Side-chain replacements in an antibody Fv directed at a plasmid antidote protein

One lysine stood out in the chosen site on the plasmid maintenance system antidote protein from Bacillota. The starting antibody Fv surrounded it with two acidic side chains, two aromatic rings and a leucine.

Target sequence: MKNDISDFGKEIKIRLIQLNMTQRALAKKIGVSENYLTDIVNGRRSGIKYRAAITSVLYKENIEDRIRIV

Starting Fv: VH: EVKLQESGGGLVQPGGSMKLSCVASGFTISNSFLSWVRQSPEKGLEWVAEILNEFLNYATHYAESVKGKFIISRDDSKSRLYLQMNSLRAEDTGIYYCVLDDPEKMVMSYWGQGTSVTVSS VL: DIQLTQSPAFMAASPGEKVTITCSVSSSVSSQDIHWYQQKSETSPKPWIYGASNLASGVPVRFSGSGSGTSYSLTISSMEAEDAATYYCQQDDDYPYTFGGGTKLEIK

Computed backbone of the complex, before any changes:
């Protein structure tokens, strides 16, 4: 199914755990409301406008988030 | 109160160019997604182009029918949205609406009154 | 491209009648990515129902929306004269965003 968000939503959840990043923090980084991001994660919205930004945050250089906090 | 006002429409010959402008008042548009939507009796409502906000690097998207011909742009400091239209054809005739999204609730929350574009010899 | 087919294209209803307008989608979409607009003569479209079922501000409670996957509907529980308008469904599930062809609703 083209817009079965379960795959993308699952990917987001898994990657947030691997990065030790909250969903709230991801929402802030891409300029989206927490409710809208929750809808993407739970498959209620496709999130097509944010797909590139989410992918960038989850899979590009995240050293800053891990090192600076510690 | 959010108000959107389009301008720049009119009559143009096939192959010609035209630039539409939209000014927003009563709202700071910098966080908003902006679109152009056109309407004709033959095709009804047709999404034309979208430009995202600064967080999303002002990414643009176009309907296939206008790719390579139209250029959407924005100037947040002036609260303006633009549509440069080139290589115009009869099928580009219609009313062009400036549209402002609310990303939390719905895609196309605020619409201007529209500006008429007629492409005819 | 995701095609939206509205049915019927035209209808008339008497005051008090129940009205149902349907939007058929060529491939399954997320329900929060289906929206409805009302347009009256000589005016721009107005958001009416967003996310399949949520009423936009100022929309009378006699309106409702429902659906999932490939089938969505807008219902007026009891037709009133002010409801005469053209109604459009729209998807923003994937690019390009697309609209239905509209349903022109008249009062008898």
């Amino acid at each position: 199914m083209k817009n079965d968000i379960s795959d993308f939503g699952k990917e987001i959840k898994i990657r947030l755990i691997q990065l030790n990043m909250t969903q709230r923090a991801l929402a802030k980084k891409i300029g989206v409301s927490e409710n809208y991001l929750t809808d993407i994660v739970n498959g209620r919205r496709s999130g097509i406008k944010y797909r590139a930004a989410i992918t960038s945050v989850l899979y590009k250089e995240n050293i800053e988030d891990r090192i600076r906090i510690v | 109160e959010v108000k959107l006002q389009e301008s720049g429409g009119g009559l143009v010959q096939p192959g010609g160019s035209m630039k539409l402008s939209c000014v927003a008042s009563g709202f700071t548009i910098s966080n908003s997604f902006l679109s152009w939507v056109r309407q004709s009796p033959e095709k009804g409502l047709e999404w034309v182009a979208e430009i995202l906000n600064e967080f999303l690097n002002y990414a643009t998207h176009y309907a296939e029918s206008v790719k390579g011909k139209f250029i959407i742009s924005r100037d947040d400091s002036k609260s303006r949205l633009y549509l440069q239209m080139n290589s115009l054809r009869a099928e580009d005739t219609g009313i062009y609406y400036c549209v402002l999204d609310d990303p939390e609730k719905m895609v196309m929350s605020y619409w201007g009154q529209g500006t008429s574009v007629t492409v005819s010899s | 491209d995701i095609q939206l087919t509205q049915s019927p294209a035209f209808m008339a209803a008497s005051p008090g009648e129940k009205v149902t307008i349907t939007c058929s989608v060529s491939s399954s979409v997320s329900s929060q990515d289906i929206h409805w607009y009302q347009q009256k003569s000589e005016t721009s479209p107005k958001p009416w129902i967003y996310g399949a079922s949520n009423l936009a501000s100022g929309v009378p409670v006699r309106f409702s929306g429902s659906g999932s996957g490939t089938s969505y509907s807008l219902t007026i529980s009891s037709m009133e004269a002010e409801d005469a308008a053209t109604y459009y469904c729209q998807q923003d599930d994937d690019y390009p965003y697309t609209f239905g062809g509209g349903t022109k609703l008249e009062i008898k």

All structures and binding effects described here, however plausible, were computed rather than measured. Binder residues carry the prefix H: or L: for the heavy or light chain, target residues carry none, and numbering is sequential along each chain. The lysine, K49, formed salt bridges with H:E50 and H:D101, while the light chain lay along the target loop containing R44, R45 and S46. Each step was made on the running best and compared with it, and replacements were carried forward only where stated.

Step 1 made the replacement H:F55K in CDR-H2, where the phenylalanine had rested against I30 and G31. It was predicted to strengthen binding and entered the running best. The lysine kept both contacts and added a hydrogen bond to the K28 backbone, suggesting that its methylene groups could stand in for the ring while its amine reached a polar partner.

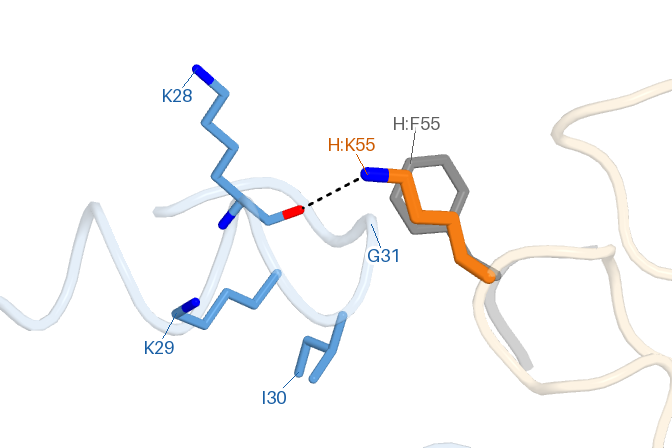
H:F55K near K28, I30 and G31, with the old side chain in gray, the new one in orange and target residues in blue. Each close-up shows one of several predicted models, with close polar atoms joined by dashes; some don't hold up in repeat predictions, and the text doesn't count them.

Step 2 introduced H:F33R in CDR-H1, removing a ring that lay against K49 and Y50. Predicted binding was much weaker, and the variant could not be placed reliably on the target. Losing the aromatic surface and bringing a positive charge near K49 may both have contributed.

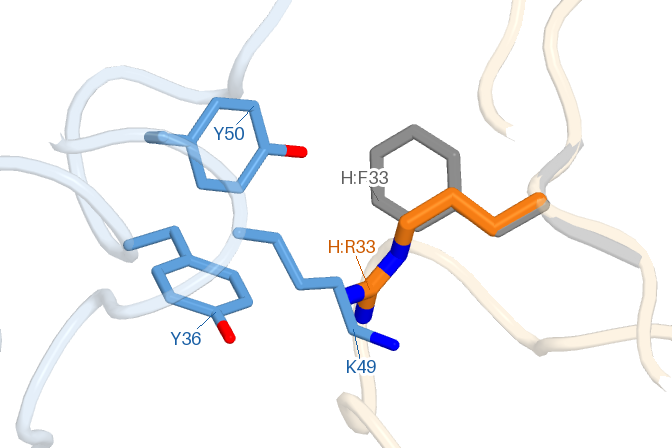
H:F33R laid onto the earlier design's pose, with Y36, K49 and Y50.

Step 3 combined L:S30F in CDR-L1 with L:D93Y in CDR-L3. The serine had touched R44 and R45 and hydrogen-bonded to the G43 backbone, while the aspartate had bonded to S46 through its own backbone. The pair gave a large predicted gain, and both were carried forward. L:F30 spread across S6 and the stretch from G43 to S46, and L:Y93 kept the backbone bond while packing against I5 and S46. The added surface apparently outweighed the hydrogen bonds lost at L:S30, L:Q32 and L:D33, although this step could not apportion the gain between the rings.

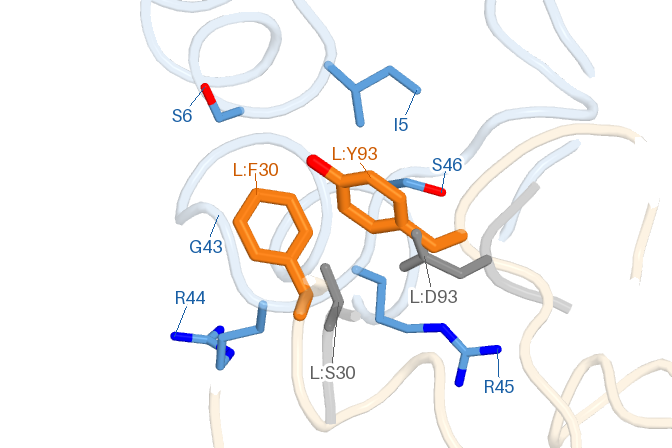
L:S30F and L:D93Y with I5, S6 and the loop from G43 to S46.

Step 4 applied L:Y93K to the tyrosine that now covered I5 and S46. Predicted affinity decreased sharply. Lysine retained the S46 contacts but not the one with I5, and elsewhere L:F30 left S6, L:D94 left I5 and L:Y97 lost its hydrogen bond to K49. A flexible, charged chain was probably a poor partner for the nonpolar I5.

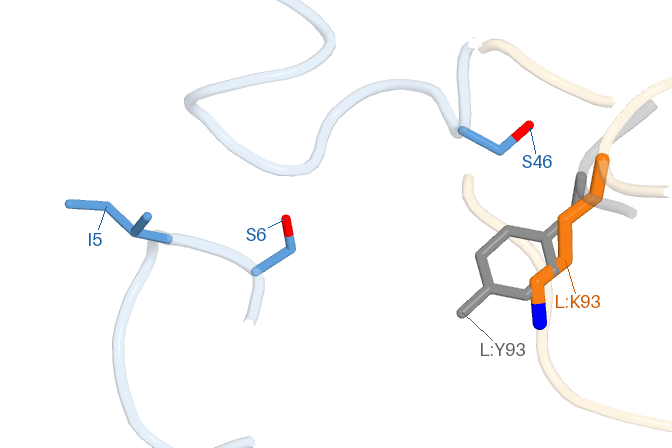
L:Y93K beside I5, S6 and S46.

Step 5 paired H:K105L in CDR-H3 with L:F30S. The lysine had bonded to R45 through its backbone, and the phenylalanine had covered S6 and G43 to S46. Predicted binding was essentially unchanged, and neither replacement was kept. H:L105 preserved the backbone bond, while L:S30 regained its bond to G43 but did not reach S6 or S46. Either both replacements were nearly neutral or their effects cancelled.

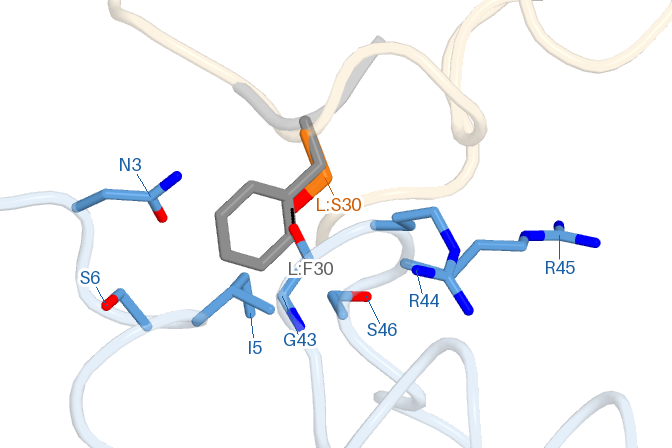
L:F30S with S6 and the loop from G43 to S46.

Step 6 lengthened a salt-bridge partner of K49 through H:D101E. The change was computed to be about neutral and was not retained. Glutamate kept the bridge, and H:E104 gained hydrogen bonds to S33 and R45 without evident benefit. The position seemed to accept an acid of either length.

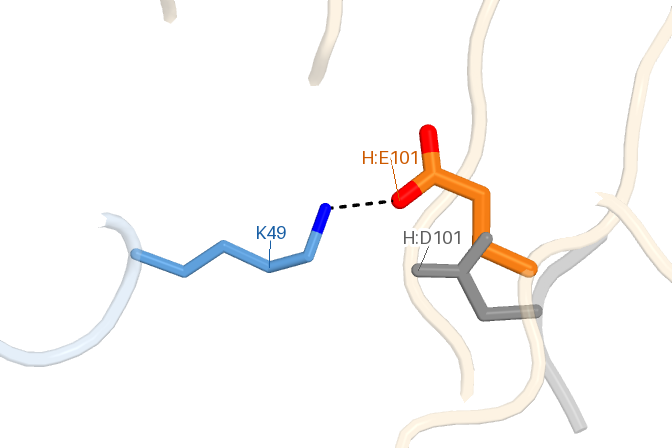
H:D101E next to K49.

Step 7 tested L:D33N, at an aspartate that lay against R45 and hydrogen-bonded to the S46 backbone. The result was a predicted loss. Asparagine kept that bond and added another to S46, but no longer packed against R45. Because the two side chains are similar in size, the likely cost was the removal of negative charge beside the arginine.

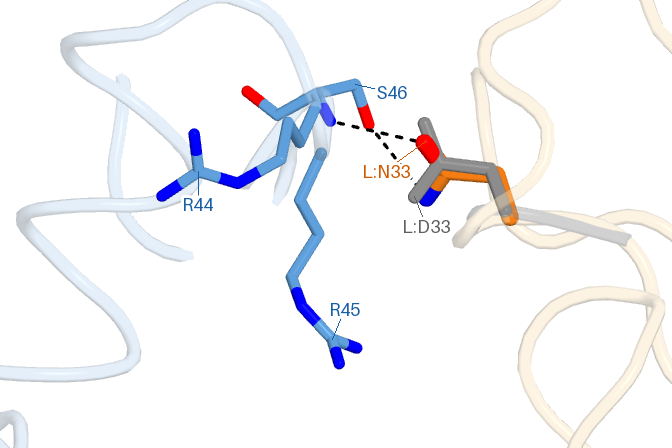
L:D33N with R44, R45 and S46.

Step 8 made L:D92Y in CDR-L3, where the aspartate had only grazed S46 and I48. It was computed to be unfavorable, even though the tyrosine reached K49 and new contacts formed between H:M106 and K49 and between L:Y97 and I48. The acid may have offered this basic site an electrostatic attraction that extra packing could not replace.

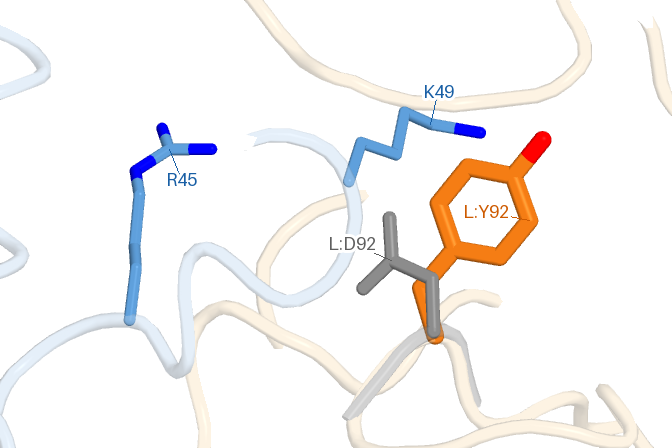
L:D92Y with R45 and K49.

Step 9 joined L:D94T to L:Y97K, replacing an aspartate that touched I5 and a tyrosine that hydrogen-bonded to K49. Together they were predicted to weaken binding greatly. The threonine made only marginal contact with I5 and I48, and the new lysine sat close to K49. Repulsion between the lysines was a plausible cause, but this step did not separate the two replacements.

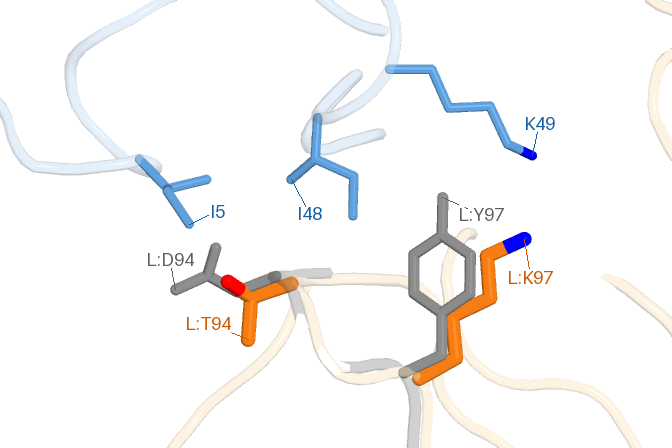
L:D94T and L:Y97K with I5, I48 and K49.

Step 10 placed isoleucine at the same I5 contact through L:D94I. Predicted affinity decreased. The isoleucine still touched I5, while H:K55 lost contact with G31 and L:Q32 gained a backbone bond to R44. These contacts did not clearly explain the loss, although another negative charge had been removed.

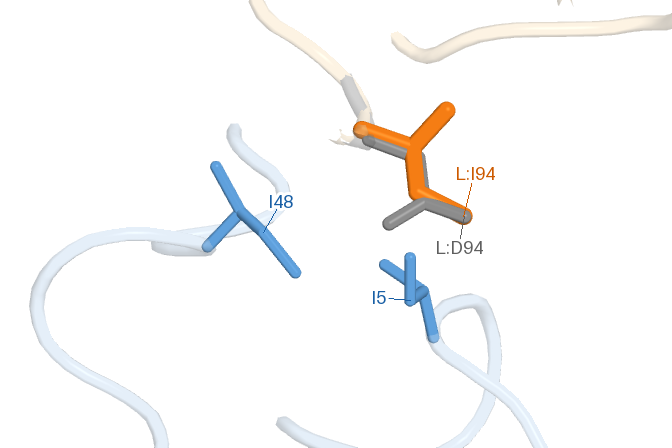
L:D94I near I5 and I48.

Step 11 reversed a charge with L:D92K, at the aspartate that lightly brushed S46 and I48. A large predicted loss followed, and no dependable model of the complex emerged. Taken with step 8, this suggested that removing the acid was costly and that a cation near R45 and K49 was costlier still.

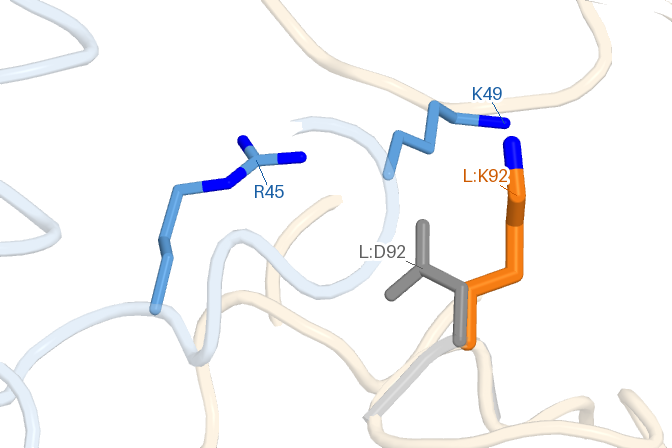
L:D92K laid onto the earlier design's pose, with R45 and K49.

Step 12 examined L:Y97K alone, removing the tyrosine that hydrogen-bonded to K49. It was computed to be strongly unfavorable. The new amine again lay near K49, presumably exchanging a hydrogen bond for repulsion. This replacement was therefore sufficient for a loss like that of step 9, leaving the effect of L:D94T unresolved.

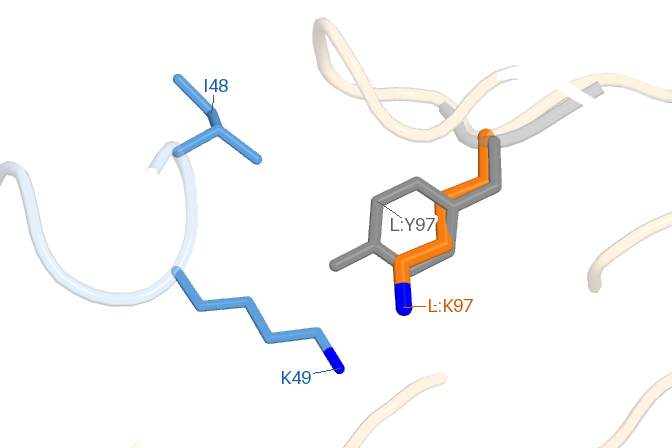
L:Y97K beside I48 and K49.

Step 13 introduced L:F30I in place of the ring spanning S6 and G43 to S46. Predicted binding was far weaker. Isoleucine touched I5 and R44 to S46 but missed S6 and G43, and L:D94 lost contact with I5. New polar contacts from L:Q32 and L:D33 did not compensate, so the position appeared to need a broad, flat side chain more than simply a nonpolar one.

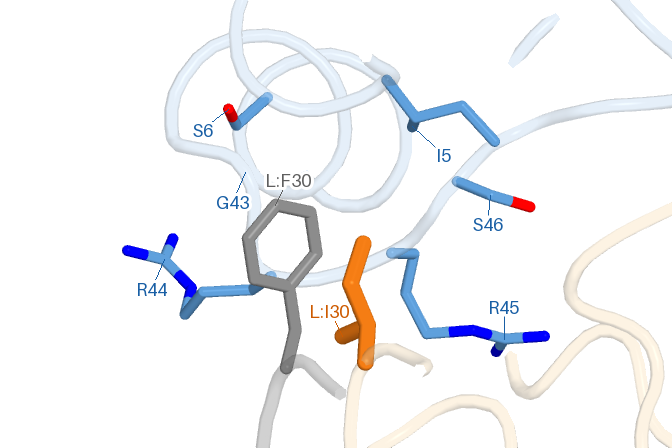
L:F30I with I5, S6 and the loop from G43 to S46.

Step 14 made L:D33Y, at the aspartate that met R45 and the S46 backbone. Predicted affinity decreased steeply, and the binding arrangement was too uncertain for contacts to be assigned. Tyrosine removed the charge as asparagine had, and its bulk may also have crowded the target loop.

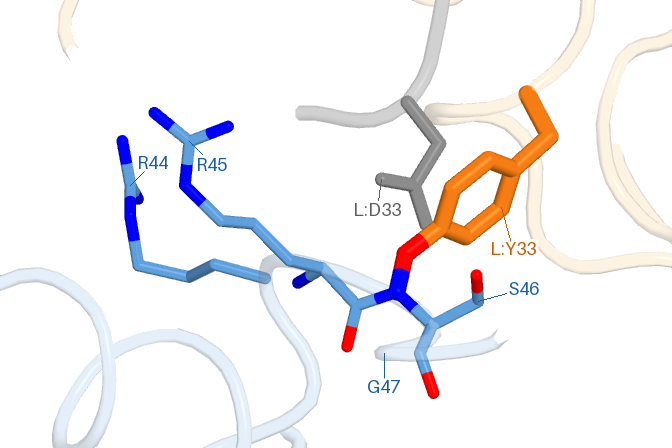
L:D33Y laid onto the earlier design's pose, with R44, R45, S46 and G47.

Step 15 combined H:L56M, at a leucine touching Y50, with L:Y93W, at the tyrosine against I5 and S46. The pair was predicted to weaken binding. Methionine reached I30 and A53 as well as Y50, and tryptophan preserved the tyrosine's contacts, but L:Y97 now lay against K49 without its hydrogen bond. That lost bond may have mattered, although neither replacement could be blamed individually.

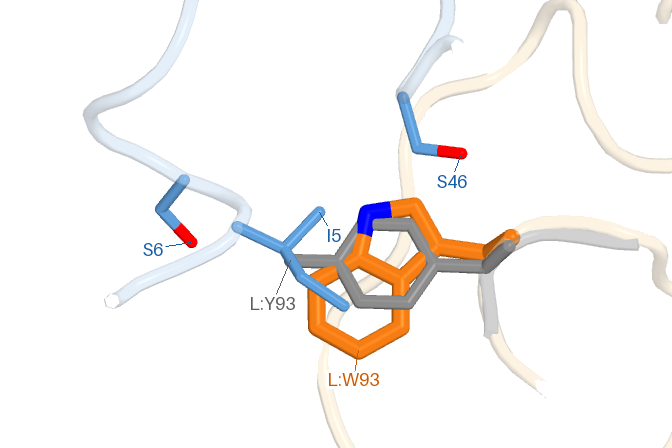
L:Y93W near I5, S6 and S46.

Step 16 tested L:Y93R, again replacing the ring that covered I5 and S46. The predicted loss was large. Like lysine, arginine held on to S46 but not I5, and the contacts of L:D94 with I5, L:D33 with R45 and H:K55 with I30 disappeared. Both cations pointed to a preference for an uncharged ring at this position.

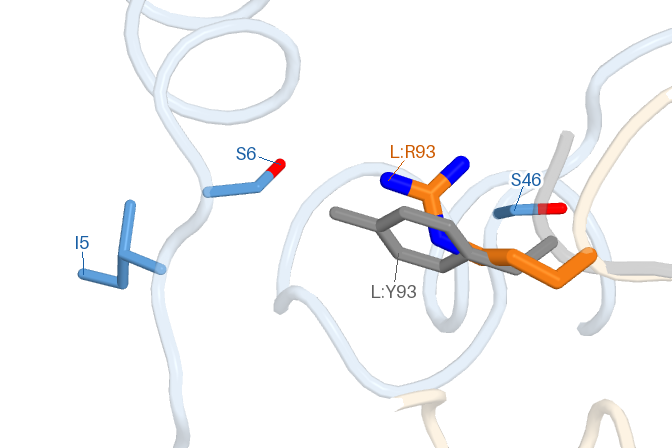
L:Y93R with I5, S6 and S46.

Step 17 used L:F30A to trim the side chain lying over S6 and G43 to S46. This was predicted to weaken binding substantially. Alanine touched only R44 and R45, supporting the inference from isoleucine that the ring's wide coverage of the loop mattered.

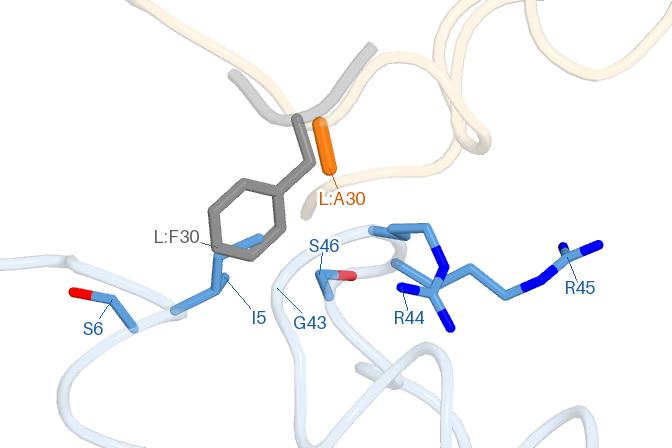
L:F30A with I5, S6 and the loop from G43 to S46.

Step 18 made H:K105L alone, at the lysine whose backbone bonded to R45. Predicted affinity increased, and the variant became the running best. Leucine kept that bond and made no new contact itself, but R45 gained salt bridges with L:D33 and L:D92 and a hydrogen bond from the L:Q32 backbone. Removing a positive charge may have let R45 settle among the acids. In hindsight, this gain had probably offset a loss from L:F30S in step 5.

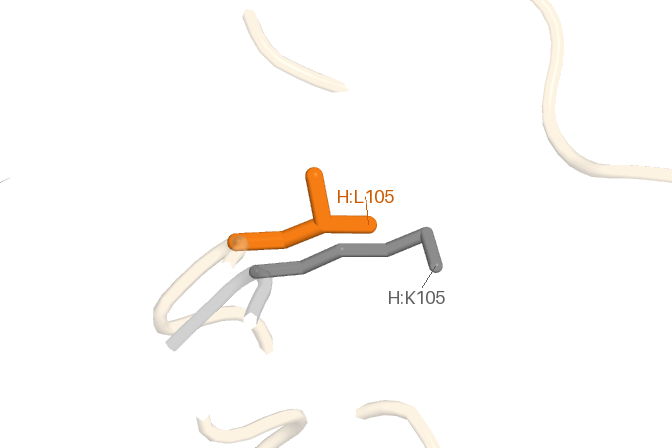
H:K105L, with no target residue close enough to be drawn.

The best design overall carried H:F55K, H:K105L, L:S30F and L:D93Y. Its predicted binding was much stronger than that of the starting Fv, and its interface was modelled with confidence.

Final Fv: VH: EVKLQESGGGLVQPGGSMKLSCVASGFTISNSFLSWVRQSPEKGLEWVAEILNEKLNYATHYAESVKGKFIISRDDSKSRLYLQMNSLRAEDTGIYYCVLDDPELMVMSYWGQGTSVTVSS VL: DIQLTQSPAFMAASPGEKVTITCSVSSSVFSQDIHWYQQKSETSPKPWIYGASNLASGVPVRFSGSGSGTSYSLTISSMEAEDAATYYCQQDYDYPYTFGGGTKLEIK

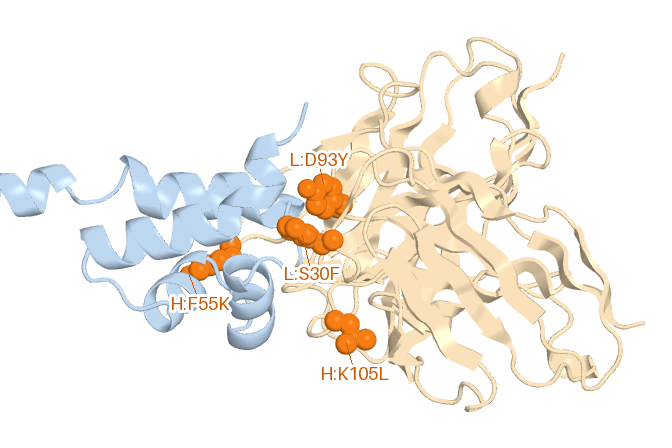
The whole final complex, with the target in pale blue, the binder in pale orange and the side chains that differ from the start as orange spheres.

Overall, the predictions favored a binder that met K49 and R45 with acids and covered the neighboring surface with aromatic rings. Around K49, this meant H:E50 and either aspartate or glutamate at H:101, together with the ring of H:F33 and the hydrogen bond from L:Y97. Around R45, it meant aspartates at L:33 and L:92, with leucine preferred to lysine at H:105. Phenylalanine at L:30 and tyrosine at L:93 were favored for covering I5, S6 and the loop from G43 to S46, and aspartate was preferred to isoleucine at L:94.

The predictions disfavored positive charge at H:33, L:92, L:93 and L:97, smaller side chains at L:30, and trading the acids at L:33 or L:92 for neutral or bulky residues. An added lysine was computed to help only at H:55, which faced the separate patch from K28 to G31.